# Designing a Minibinder for a Clostridiaceae Thioredoxin Family Protein

A protein surface that mixes aromatic rings, charged side chains and exposed backbone poses a chemical problem: a binder must cover the oily groups without depriving the polar ones of partners. The site considered here, on a thioredoxin family protein from Clostridiaceae, is such a surface, and the binder is a helical protein of 84 residues. All structures and outcomes below are computed predictions, untested by experiment.

Target sequence: MKIVNMLNDINSFIDNNTMSLIMFSTDTCSACVDLTPKIEELVKQYPKLETIKVDMNELTEAAGEYSIFTIPTILLYIDGKETIRKGRFISIEDLDVNISRYYEMVFN

Starting binder: IRELLEKYFPELLSKFDEFEKKTGVPISDEKKNTARDDMEQILENSDKFKSPGAAKKLYKEMLTLLNRFFKYQLRKWLEKNFNN

The predicted pose of the binder on its target:
Amino acid sequence: MKIVNMLNDINSFIDNNTMSLIMFSTDTCSACVDLTPKIEELVKQYPKLETIKVDMNELTEAAGEYSIFTIPTILLYIDGKETIRKGRFISIEDLDVNISRYYEMVFN
Amino acid sequence: IRELLEKYFPELLSKFDEFEKKTGVPISDEKKNTARDDMEQILENSDKFKSPGAAKKLYKEMLTLLNRFFKYQLRKWLEKNFNN
């Protein structure tokens, strides 16, 4: 999973991709560490879903730009619009159901 | 643990009013509701904390993120209104 350290790179990522997943995390957050491999496995099912991870300690401004009040937080953007927001206690099964539905609608 | 979070989260939410009063920088209802939604989801999952200490650690983490949020809002507001 690609790590992004600049706000402009996040904004460009969202704008340049039809469907984008962003994980806001830190390396010292145990819930984030536990979630990361599960997200990496999940997104393999969706080859057209582009994914990045943001280190909230290296890019502290992300909390303000994207309204991140807890970690881990997962945002899904479709055509530049925030469509899913899940924070802290994230069900991979629930996330997969929602992503699958949108993925089929967008890419068939 | 839920009782501890029910004490912590109103304290965090009150900081939005404190920030607006102290600085005059408005915070949209949408951003405040995002914070409330995060807190409600955490409360609904309060049984997943292993200890009161884990809940306190989460509170401190959320406070850190909230302070970063406020710092960013102030900086952007100043840039928009005084970067002349």

The binder's second helix runs past target F69, T70 and the stretch from R85 to F89. Its third helix also reaches the target helix bearing T60 to E65. Each trial mutates the current lead, initially the starting binder, and mutated positions always belong to the binder.

## Target F69 and its surroundings

Trial 1 changes F to Y at position 16, K to R at 31 and F to L at 69. For these mutations, predicted binding is much lower. Binder F69 lies against target A63, G64, S67 and F69, whereas leucine reaches only G64, and binder Y16 merely grazes target F69. New hydrogen bonds from binder R31 to target G64 and S67 apparently cannot make up for the lost packing.

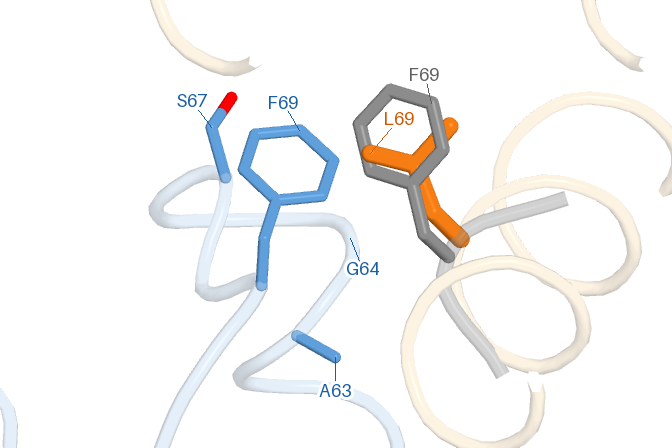
F to L at position 69, with the old side chain gray, the new one orange, and target A63, G64, S67 and F69 blue. Throughout, dashed lines are the polar contacts of just the one model drawn; the text follows the consensus of the predictions, so the two can differ.

Trial 2 changes F to V at position 16, E to L at 61, Y to T at 72 and Q to K at 73. After these mutations, predicted affinity is far lower. No reliable pose emerges, so only the old contacts offer clues. Leucine cannot reproduce the salt bridge to target R88, and threonine is probably too small to span target L7, E61, G64 and E65 as tyrosine does.

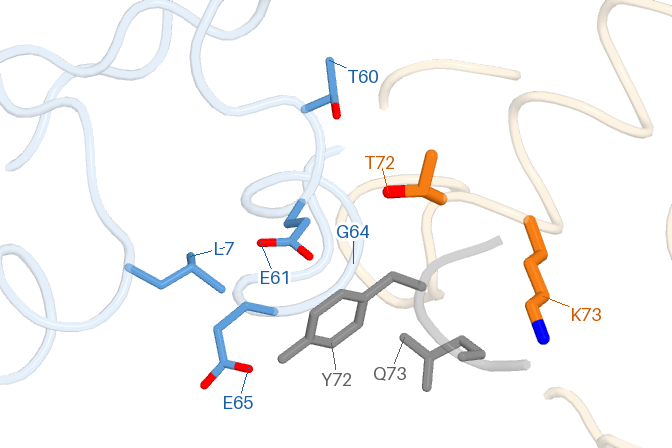
Y to T at 72 and Q to K at 73, overlaid on the lead's pose near target L7, E61, G64 and E65.

Trial 3 changes A to D at position 35, D to N at 38 and F to W at 49. With these mutations, modelled binding weakens sharply. The variant's placement is uncertain. In the lead, binder A35 rests on target F69, where a carboxylate would plausibly be costly to bury.

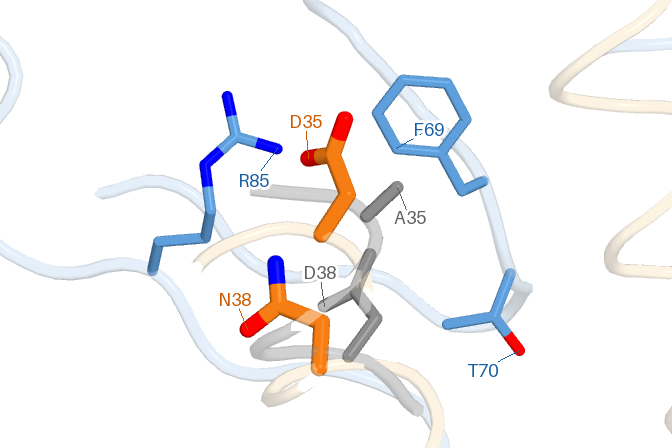
D to N at 38 and A to D at 35, overlaid on the lead's pose near target F69, T70 and R85.

Trial 4 changes F to L at position 16, F to Y at 69 and Y to L at 72. Predicted binding with this set worsens greatly. The pose shifts: binder L16 has no lasting contact, Y69 keeps only target G64, and L72 keeps only target E61. The original rings appear to help seat the binder.

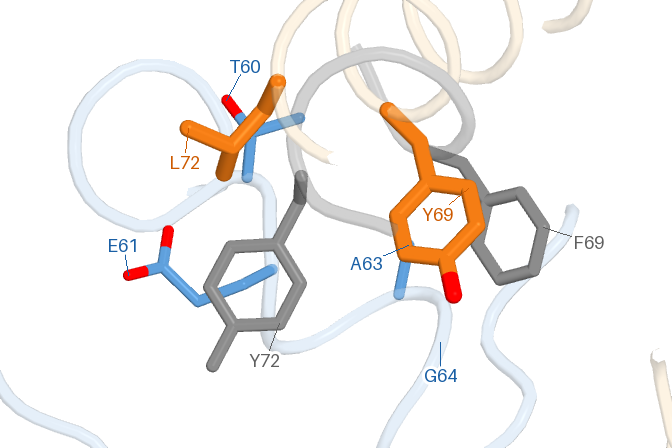
F to Y at 69 and Y to L at 72 near target T60, E61, A63 and G64, with the old binder overlaid on the new pose.

Trial 5 changes F to Y at position 16, M to Y at 62, L to F at 65 and R to T at 68. This variant of the current lead is predicted to be a much weaker binder. It cannot be placed with confidence. Binder M62 and L65 both sit against target T70 in the lead, so two rings may crowd that spot.

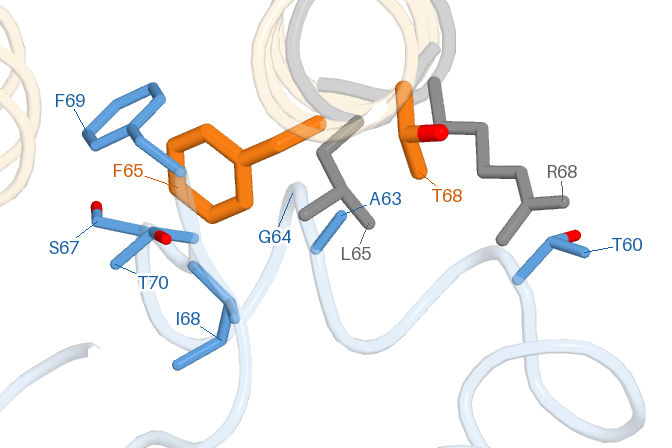
L to F at 65 and R to T at 68, overlaid on the lead's pose near target T60, A63, F69 and T70.

## The target's loops and neighboring helix

Trial 6 changes Q to R at position 41, K to V at 48 and E to M at 61. For this combination, computed binding is far lower. With no dependable structure, likely causes are the loss of the salt bridge to target R88 and disruption of binder Q41's hydrogen bonds to the backbone of target G87 and F89.

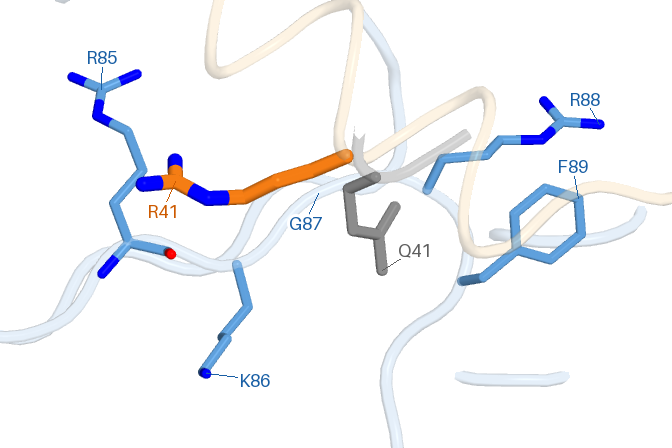
Q to R at 41, overlaid on the lead's pose beside target R85 through F89.

Trial 7 changes D to T at position 38, S to E at 46, K to E at 48 and R to K at 75. After these mutations, predicted affinity is higher, and all four enter the current lead. Binder D38 packs only on target T70, while threonine also reaches target F69. An uncharged, methyl-bearing side chain plausibly suits that ring better, although its effect is not isolated. Binder E46 makes no steady contact, and E48 and K75 keep their predecessors' partners. Elsewhere, binder Q41 moves a backbone hydrogen bond from target F89 to R85, and some packing on target T70 and I71 is lost.

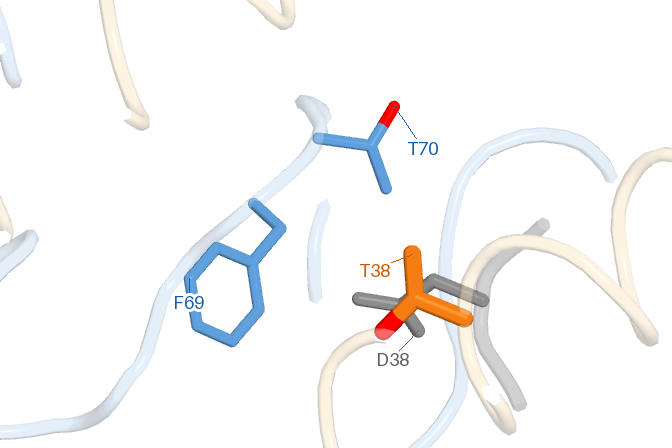
D to T at 38 beside target F69 and T70.

Trial 8 changes L to E at position 58, F to I at 69 and Y to K at 72. With these mutations, predicted binding weakens severely. No trustworthy pose results, perhaps because both rings covering the target helix around G64 are gone.

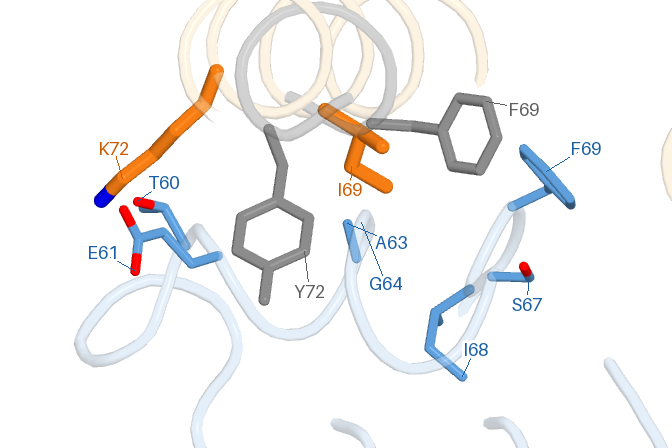
F to I at 69 and Y to K at 72, overlaid on the lead's pose near target E61, A63, G64 and F69.

Trial 9 changes T to D at position 38, N to H at 45, E to S at 46 and Q to H at 73. Modelled binding with this set worsens. Both histidines preserve the earlier contacts, but binder D38 gives up target F69, and binder Y72 loses target L7. This fits a preference for threonine at 38 without proving it.

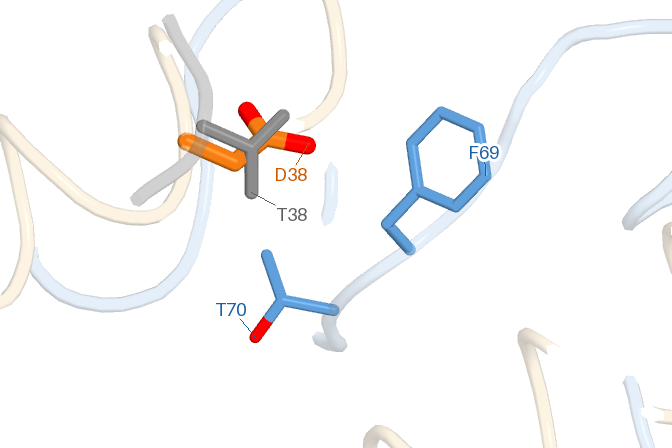
T to D at 38 beside target F69 and T70.

Trial 10 changes K to E at position 31, L to I at 58, R to Y at 68 and Y to F at 72. The variant is expected to be a weaker binder than the current lead. Binder F72 retains tyrosine's packing but lacks the hydroxyl that bonds to target E65, which may contribute. Binder Y68 still bonds to target N57 but loses the backbone of target M56.

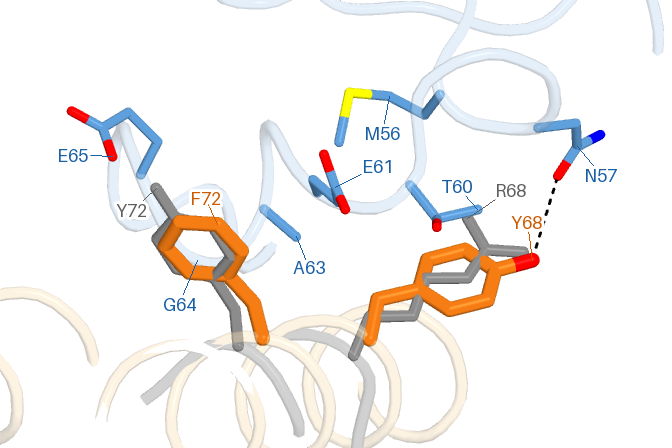
Y to F at 72 and R to Y at 68 near target M56, N57, T60, E61 and E65.

Trial 11 changes I to M at position 1 and T to I at 34. For this pair, predicted binding is higher, and both are carried forward. Position 1 has no stable target contact, making 34 the likelier cause. Isoleucine touches the same target residues as threonine, S67, F69 and R85, so the gain may come from a more hydrophobic surface against the ring.

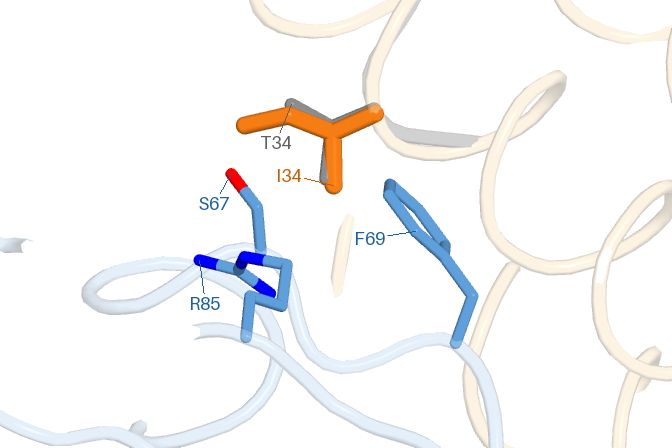
T to I at 34 beside target S67, F69 and R85.

## Along the binder's third helix

Trial 12 changes Q to F at position 41, M to L at 62 and R to K at 68. After these mutations, computed affinity is lower. Binder F41 leans on target F89 but cannot supply glutamine's hydrogen bond to the target G87 backbone. Binder K68 keeps target T60 while losing the bonds to M56 and N57, and position 62 remains a marginal contact.

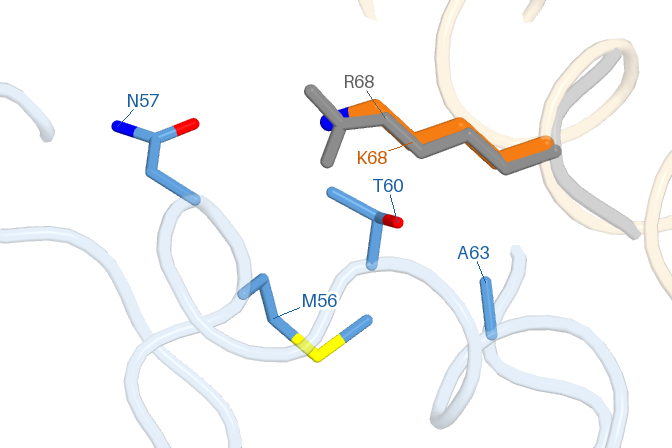
R to K at 68 near target M56, N57, T60 and A63.

Trial 13 changes E to K at position 48, L to I at both 58 and 65, and Q to E at 73. With these mutations, predicted binding holds about steady, and the lead is unchanged. Binder I65 adds target I71, and binder I58 moves from target R88 to F89. Position 48 lets go of target F89, and position 73 loses its bond to the target G64 backbone. Gains and losses may cancel, or each may matter little.

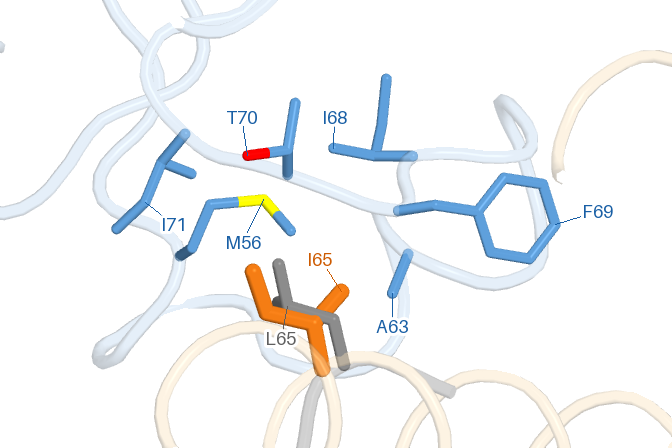
L to I at 65 near target F69, T70 and I71.

Trial 14 changes E to K at position 48 and K to R at 75. Modelled binding with this pair roughly holds, and neither is kept. Position 48 still touches target F89, and either base at 75 pairs with target E61. Since both mutations undo parts of trial 7, that earlier gain more probably comes from position 38 or 46.

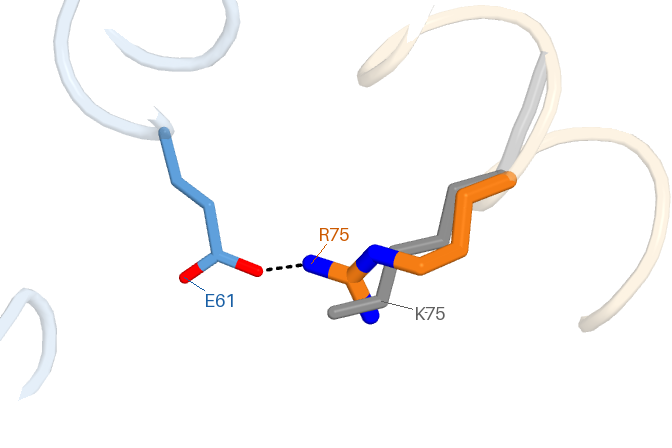
K to R at 75 beside target E61.

Trial 15 changes P to A at position 10, F to V at 49 and R to N at 68. This variant is predicted to be a stronger binder and becomes the current lead. Binder V49 still meets target F89, and binder L65 gains target I71, yet N68 drops two hydrogen bonds and keeps only target T60. The contacts do not clearly explain the gain. Alanine at 10 makes no steady target contact, but replacing proline may stabilize the first helix.

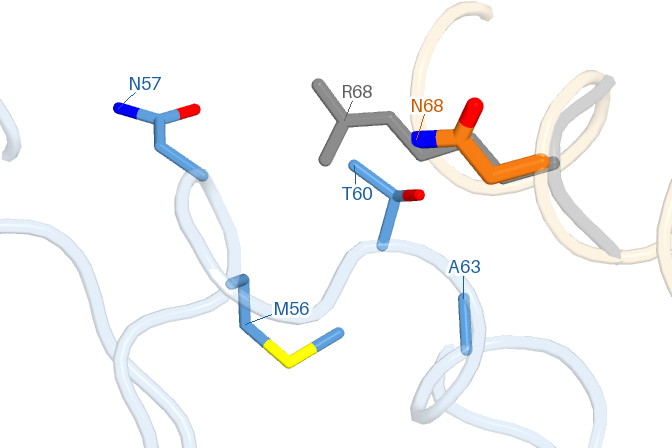
R to N at 68 near target M56, N57, T60 and A63.

Trial 16 changes L to Y at position 65, F to S at 69 and Y to F at 72. For this set, predicted binding is lower. Binder Y65 adds target M56, but S69 touches only target A63, and F72 cannot hydrogen-bond to target E65. The salt bridge to target R88 also disappears. These losses seem to outweigh new contacts made by binder K31.

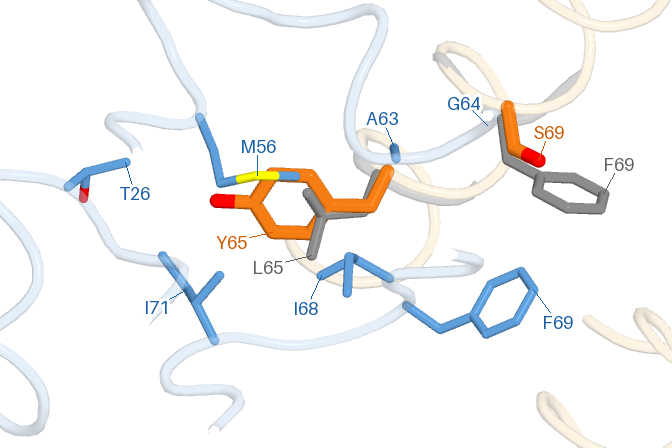
L to Y at 65 and F to S at 69 near target M56, A63, G64, F69 and I71.

Trial 17 changes F to M at position 16, E to K at 48, M to L at 62 and Q to F at 73. After these mutations, expected affinity is lower. Binder L62 settles onto target T70, but M16 only brushes target F69, and F73 forfeits the hydrogen bond to the target G64 backbone. Either loss could contribute.

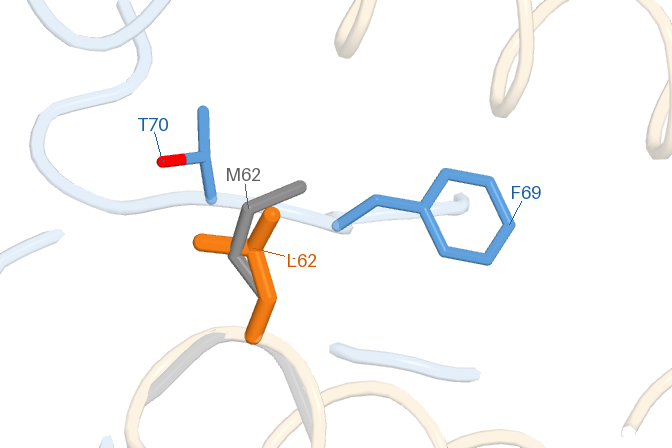
M to L at 62 beside target F69 and T70.

## The interface as a whole

The best design is the lead from trial 15, which combines the mutations of trials 7, 11 and 15. It is predicted to bind far better than the starting binder, and its interface is modelled with confidence.

Final binder: MRELLEKYFAELLSKFDEFEKKTGVPISDEKKNIARDTMEQILENEDEVKSPGAAKKLYKEMLTLLNNFFKYQLKKWLEKNFNN

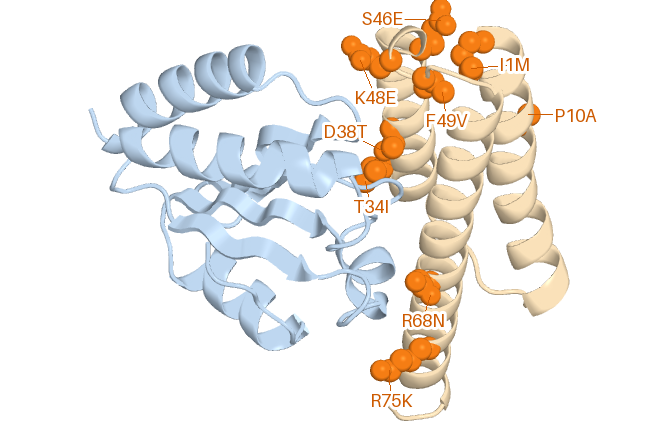
The final complex, with the target pale blue, the binder pale orange, and side chains that differ from the start as orange spheres.

The predictions favor a largely nonpolar enclosure for target F69, built from binder F16, I34, A35, T38, L65, L66 and F69. Along the target helix, they favor phenylalanine at binder position 69 and tyrosine at 72, whose hydroxyl reaches target E65. They also favor keeping two polar anchors, binder Q41 for the target G87 backbone and binder E61 for target R88. Binder position 48 tolerates either charge, 75 accepts lysine or arginine, and 68 need not keep arginine's hydrogen bonds.

The changes to avoid are replacing the binder's rings at 16, 69 and 72, placing aspartate at 35 or 38, putting an aromatic residue at 65, and removing the polar anchors. Because every trial combines mutations, each of these preferences is an inference from how groups of changes fare in prediction.